# Varying a minibinder against an HTH merR-type domain-containing protein

The target was an HTH merR-type domain-containing protein from Pseudomonadota.

Target sequence: MPETRPAMGIGELARQAGCKPETVRYYERIGLLQAATRTEGGQRRYGEHAVRRLTFIRHARDFGFSVPAVRELLAMSDRPDMPCQEVDAIARHHLEKVESRLQRLSALRDELRRMVDQCAGGKVENCRIIEALSAPGRLD

Starting minibinder sequence: SPRIMRRLMLIGRRLLRDKFPEYFDEFDVEEEEDEDNGPLNDEEESLFDQVIDVIIAAKSFEEAVAGLMRVLRKA

The predicted pose of the binder on its target:
Amino acid sequence: MPETRPAMGIGELARQAGCKPETVRYYERIGLLQAATRTEGGQRRYGEHAVRRLTFIRHARDFGFSVPAVRELLAMSDRPDMPCQEVDAIARHHLEKVESRLQRLSALRDELRRMVDQCAGGKVENCRIIEALSAPGRLD
Amino acid sequence: SPRIMRRLMLIGRRLLRDKFPEYFDEFDVEEEEDEDNGPLNDEEESLFDQVIDVIIAAKSFEEAVAGLMRVLRKA
């Protein structure tokens, strides 16, 4: 018998990672999450590695990383023998994307701050905040 | 049921956006908020698996949408 370690079903895994069970099944089907082991009754079982991996996937997705981007980031963790040059290229590419988004978010924050200061509590439809949020790509 | 229908639609939309991002605004956040996180019975799980399979297998957005609608019409 393998070592007795805490193992959990899909419902508990989803709960611990803060997502829906169908999201777990989706990520498993597309290979972002490794396939579960099964009990003699055919029930899926997951360990602590699955919790950490799913939590990483969820956080990356929340930050706006696409599925292909998440797959690439996971490849660095999944292949510890990956050449350092390849790891550097992947990390640098995604760092550049993160820095670009931070700059855009910073610009949005600054614009919203300025609008709040100018509105001095006026009605929302009279504020530039509504105009800025309603017009895609007009923040710069 | 109306409860499971909404969850099926939400996961279907997420899969469509992931596979066919050109049909969605790049900065539309994936915040389709359905607060129902309850467990699924076997029949419900089968419907979610069908949605996933149909969209993963589709070769076009139109095919994926048609497949999704077919699953949603099964009661």

All structures and binding outcomes described here were computed, and none was measured.

## Helix 1 against target E22 and Y26

The first design made the mutation I11A in binder helix 1, where isoleucine had rested against target E22. It ranked about level with the starting sequence, which remained the parent, the best design so far. Alanine still touched E22, while the salt bridge to that glutamate passed from binder R7 to R14. A large side chain at position 11 seemed dispensable in this setting.

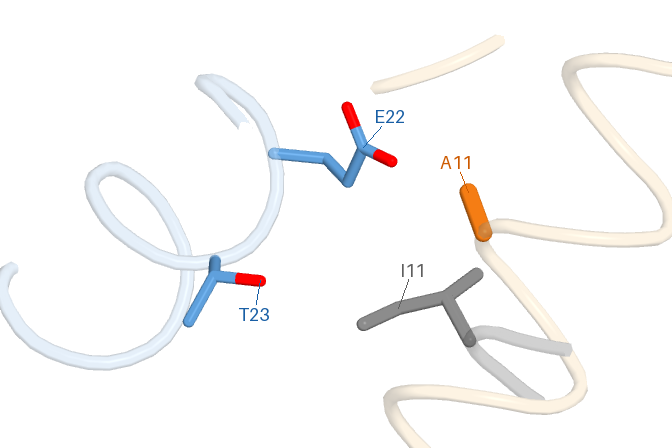
I11A beside target E22 and T23, with the old side chain in gray, the new one in orange and target residues in blue. Each close-up shows one of several predicted models, with close polar atoms joined by dashes; a bond that most other predictions lack is treated as absent in the text.

L15I altered the helix 1 leucine that lay against target Y26. Predicted affinity was much higher, and this design became the parent. Isoleucine kept the Y26 contact, and in the binder's loop E26 gained a salt bridge to target R104 while F27 met target L105. Binder R14 lost its hydrogen bond to target T23. Isoleucine branches closer to the backbone than leucine, which may have seated the helix so that the loop could also engage.

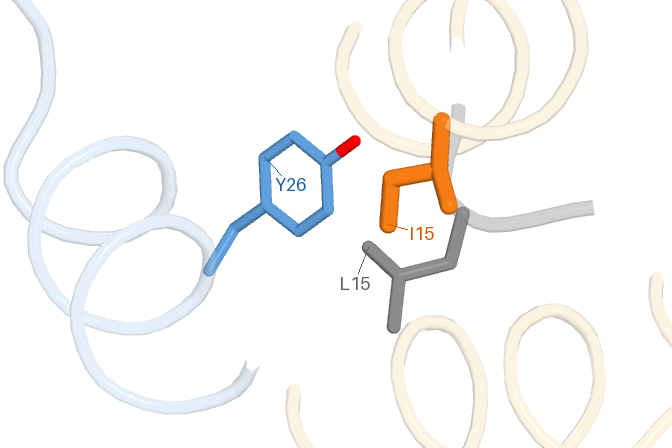
L15I next to target Y26.

R7N replaced the helix 1 arginine that formed a salt bridge with target E22. The mutation was predicted to be strongly deleterious, and it was dropped. The binder could no longer be placed reliably on the target. Asparagine is short and uncharged, so losing the reach and charge of arginine was the likely cause.

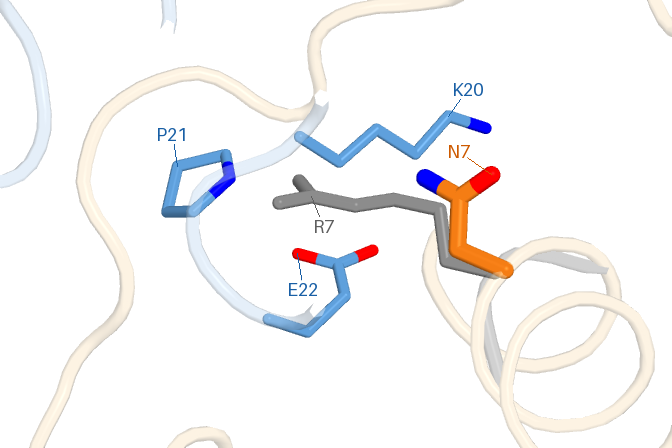
R7N overlaid on the parent's pose, near target K20, P21 and E22.

The next design paired I11L with R14M. Binder I11 had touched target E22, while R14 had hydrogen-bonded to target Y27 and sat near the like charge of target R61. The modelled interaction got stronger, and both mutations were carried forward. L11 stayed against E22, and M14 lay on target T23 and Y26. Methionine plausibly relieved repulsion while adding nonpolar contact, although neither mutation was tested alone.

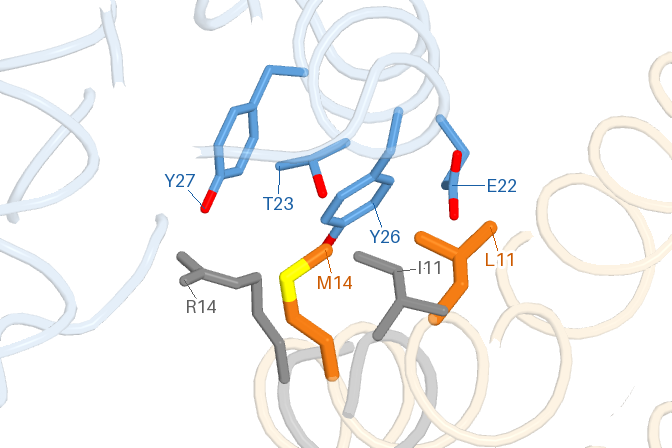
R14M and I11L with target E22, T23, Y26 and Y27.

## The loop and the target's basic side chains

D18L, E45A and D49E changed three acidic binder residues together. D18, in helix 1, had made a hydrogen bond to target Y26, a salt bridge to R61 and contact with V67. In helix 2, E45 had leaned on target R25 and D49 had paired with its charge. Predicted binding was far weaker, so the parent stayed. No dependable bound arrangement emerged. Leucine cannot supply the polar interactions of D18, but the changes around R25 may also have mattered.

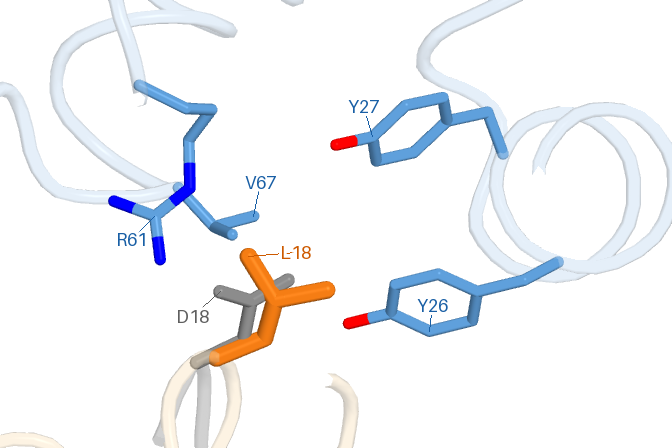
D18L superimposed on the parent's pose, with target Y26, Y27, R61 and V67.

L40Y put an aromatic ring at a binder loop position that had only grazed target E22. This design ranked lower and was set aside. The tyrosine settled against target R25 and the binder shifted. Helix 2 gained contacts, including a salt bridge from E45 to target R44, but binder D18 lost its packing against target Y26 and V67. Accommodating the ring apparently cost more than the new contacts returned.

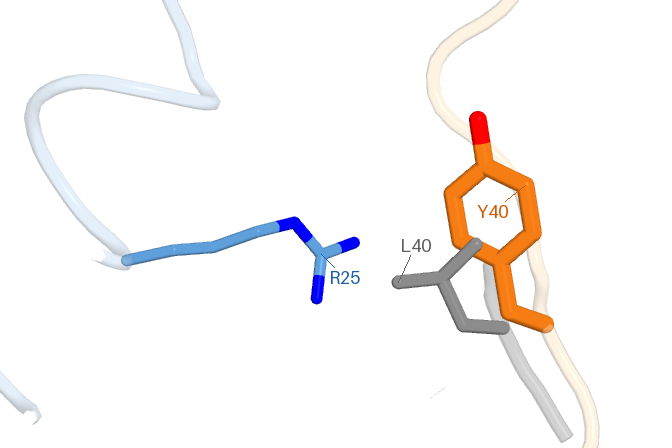
L40Y beside target R25, with the parent laid onto the new pose.

D34E lengthened an acidic residue of the binder's loop that had marginal contact with target K20. It was predicted to be neutral and was not adopted. Glutamate reached K20 no better, suggesting that side-chain length mattered little here.

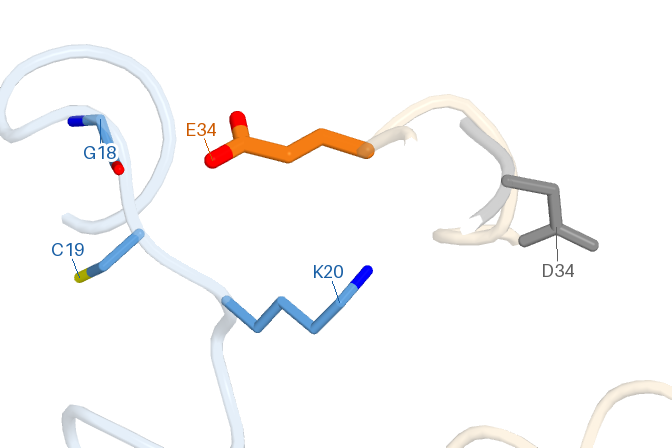
D34E near target G18, C19 and K20, with the parent aligned to the new pose.

I52A trimmed a helix 2 side chain that had nestled among target R25, Y26 and R29. Predicted affinity was lower, and isoleucine was retained. Alanine kept only a faint contact with R29. It was probably too small to cover the tyrosine ring and the nonpolar stems of the two arginines.

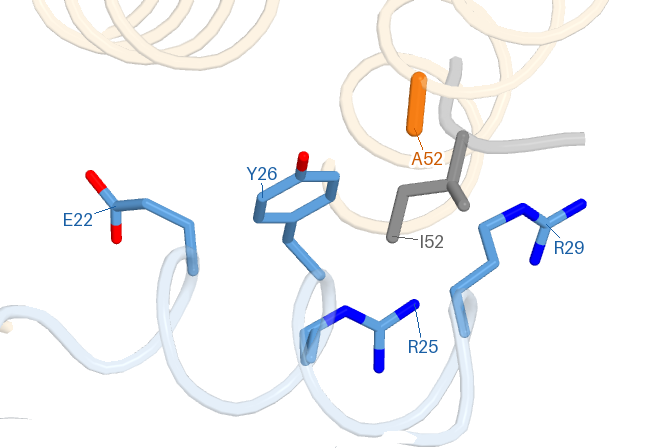
I52A among target E22, R25, Y26 and R29.

Another design combined I15V with the loop mutations E26D and N37K. Binder I15 had contacted target Y26, E26 had formed a salt bridge with target R101, and N37 had hydrogen-bonded to target K20. The modelled interaction got much weaker, and the parent stood. In a shifted pose V15 still met Y26, but D26 had no lasting partner and K37 merely brushed target P21. The backbone hydrogen bond between binder D36 and K20 also disappeared. A shorter acid, a lysine placed near K20 and a smaller residue 15 could each have contributed.

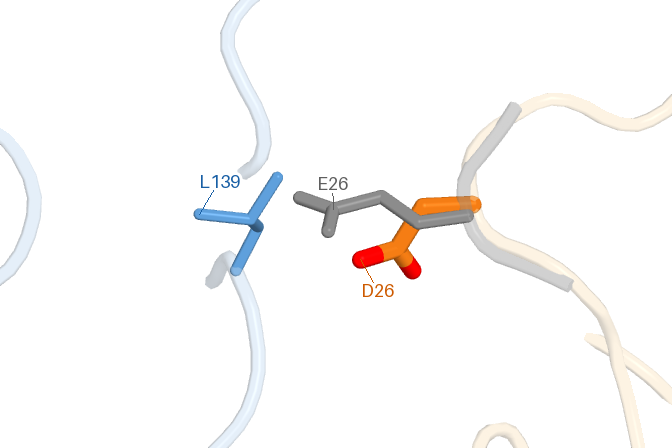
E26D and target L139, with the parent overlaid on the new pose.

## Helix 2 along target E22 to I30

F48V exchanged the helix 2 phenylalanine resting on target E22 for a smaller, branched residue. Predicted binding was stronger, making this design the new parent. Valine touched the same glutamate, so the contacts did not explain the gain. A compact side chain may simply have fitted more easily.

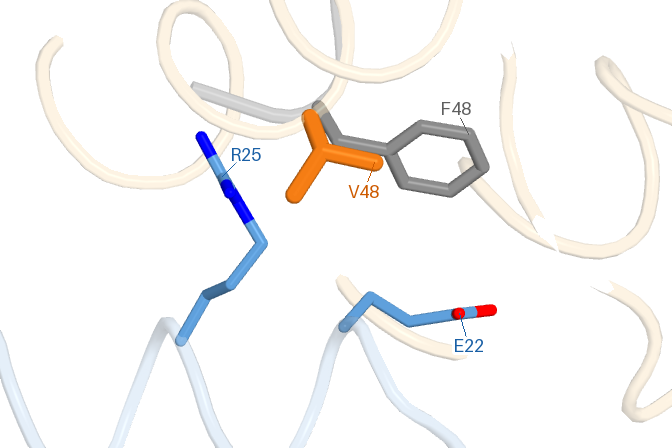
F48V beside target E22 and R25.

L10A, E45T and I56L came next. Binder L10 had no persistent target contact, E45 lay against target R25 and formed a salt bridge with it, and I56 touched target I30. The combination was predicted to be beneficial, and all three entered the parent. A10 remained without a partner, T45 contacted R25 without the salt bridge, and L56 reached target R29 as well as I30. That broader packing may have helped, though its share could not be separated from the others.

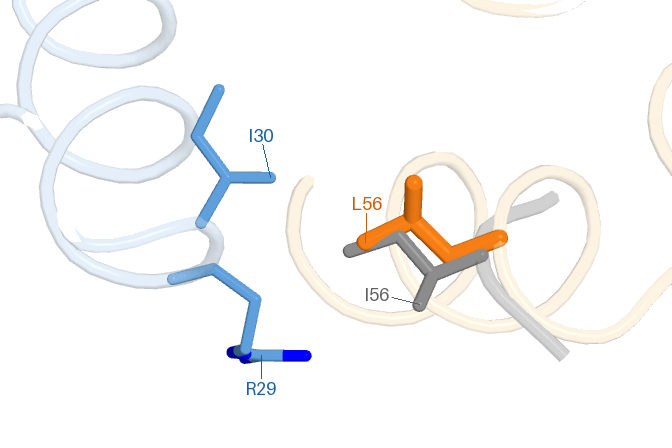
I56L with target R29 and I30.

## The surroundings of target Y26 and the R104 patch

R7Q was tried with M14R, which restored the starting residue at position 14. Binder R7 had held a salt bridge to target E22, and M14 had covered target T23 and Y26. The design ranked far lower and was discarded. R14 kept both of methionine's contacts, but Q7 scarcely reached E22. Binder N37 also lost its hydrogen bond to target K20, and T45 left target R25. As with R7N, the result was consistent with a need for arginine at position 7, although M14R may have added to the loss.

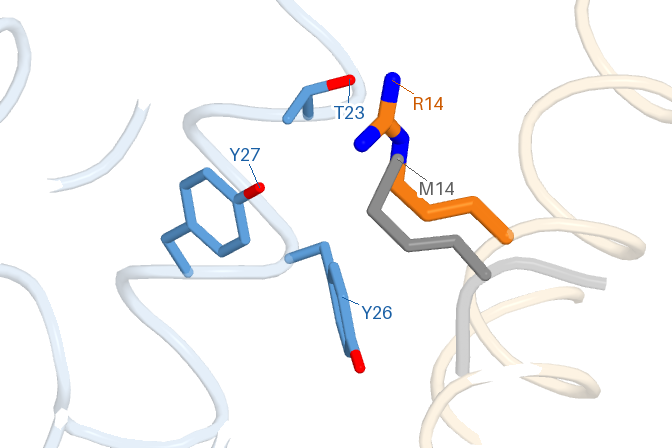
M14R near target T23, Y26 and Y27.

I15F and D49L changed, respectively, a binder residue lying on target Y26 and the salt-bridge partner of target R25. Predicted affinity was much lower, and neither was kept. F15 still touched Y26, but L49 only skimmed target R25 and R29, and binder L56 lost target I30. The missing charge pair, the bulkier ring or both may have loosened helix 2 from the target.

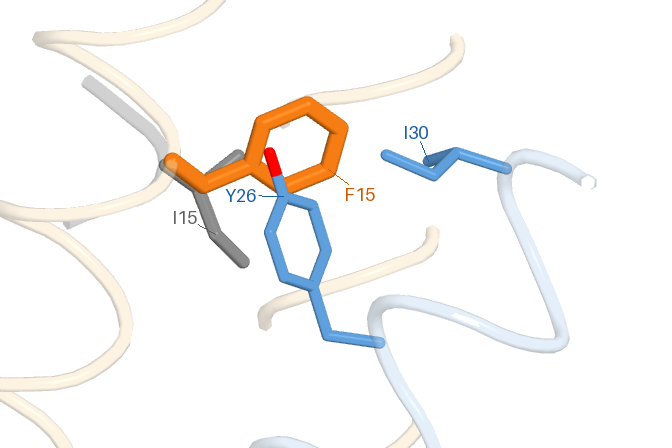
I15F beside target Y26 and I30.

F27Q made a polar residue of the binder loop phenylalanine that lay across target R104 and L105. Predicted binding was essentially unchanged, and the parent kept F27. Glutamine found no stable contact, and binder E26 lost its salt bridges to target R101 and R104. This patch therefore seemed to contribute little here, which cast doubt on the loop contacts as the reason for the earlier L15I gain.

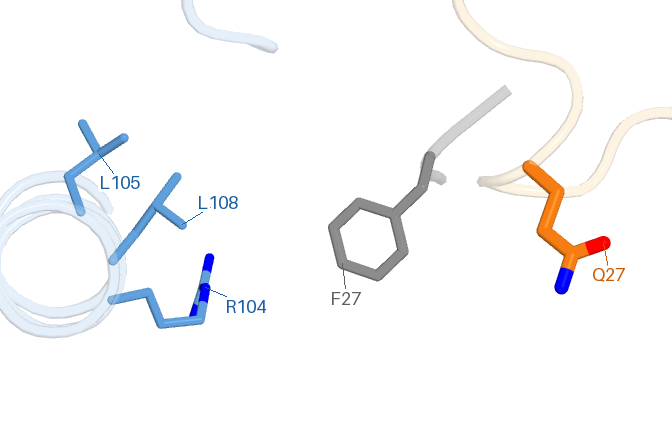
F27Q with target R104, L105 and L108.

L11R, M14F and D18V reworked the contact face of helix 1. L11 had touched target E22, M14 had met target T23 and Y26, and D18 had engaged target Y26, R61 and V67. Together they were predicted to be severely deleterious and were not retained. Modelling gave no trustworthy placement for the binder. Both designs that made position 18 nonpolar ended this way, hinting that aspartate mattered, but each carried other mutations.

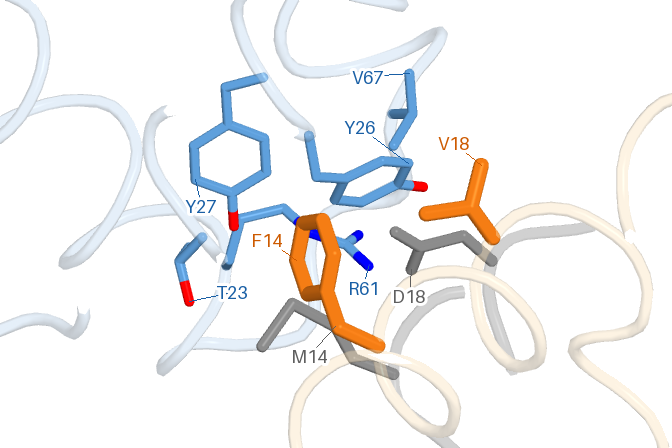
D18V and M14F laid onto the parent's pose, with target T23, Y26, Y27, R61 and V67.

I15P introduced proline where the binder's isoleucine met target Y26. The modelled interaction got weaker, leaving the parent in place. Proline still contacted Y26, and new contacts included a salt bridge from binder D34 to target K20, while binder N37 lost its hydrogen bond to that lysine. Proline lacks the backbone amide hydrogen used in helical bonding, so it may have distorted helix 1.

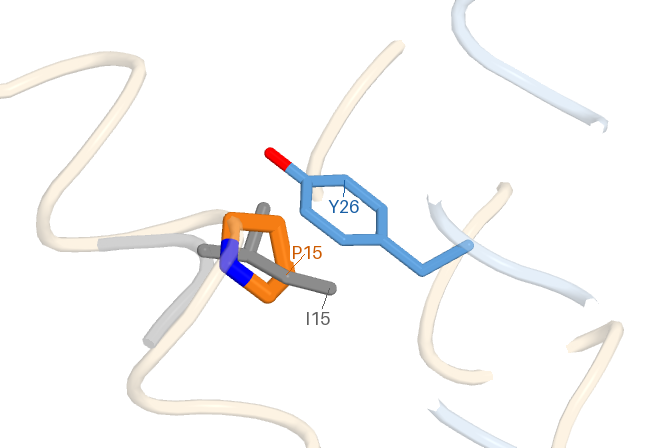
I15P next to target Y26.

## The interface as a whole

The best design was the parent formed by adding L10A, E45T and I56L to L15I, I11L, R14M and F48V. It ranked far higher than the starting sequence, and its interface was predicted with confidence.

Best design sequence: SPRIMRRLMALGRMILRDKFPEYFDEFDVEEEEDEDNGPLNDEETSLVDQVIDVILAAKSFEEAVAGLMRVLRKA

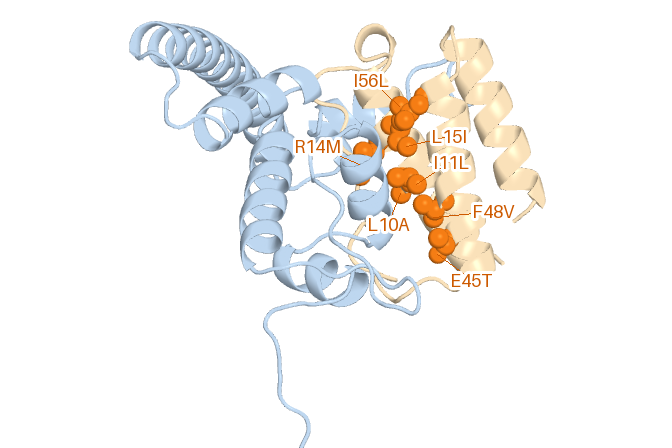
The whole complex, with the target in pale blue, the binder in pale orange and side chains that differ from the start as orange spheres.

The predictions favored medium-sized nonpolar side chains around target Y26. The clearest cases were isoleucine at binder positions 15 and 52, each supported by a single mutation. Against target E22, valine was preferred to phenylalanine at position 48. Binder L11, M14, T45 and L56 completed the packing, though each was favored only as part of a combination.

Around this center, the predictions favored complementary charges. Arginine at binder position 7, facing target E22, had the most direct support. Aspartates at 18 and 49, facing target R61 and R25, were implicated only by combined mutations, as was the hydrogen bond from binder N37 to target K20. Binder D53 paired with target R29 but was never varied. Loop positions 27 and 34 tolerated the substitutions tried.

The changes to avoid, by these predictions, were removing the charge at binder position 7, placing proline at 15, placing tyrosine at 40 and shrinking 52 to alanine. With less certainty, they also argued against nonpolar replacements for the aspartates at 18 and 49.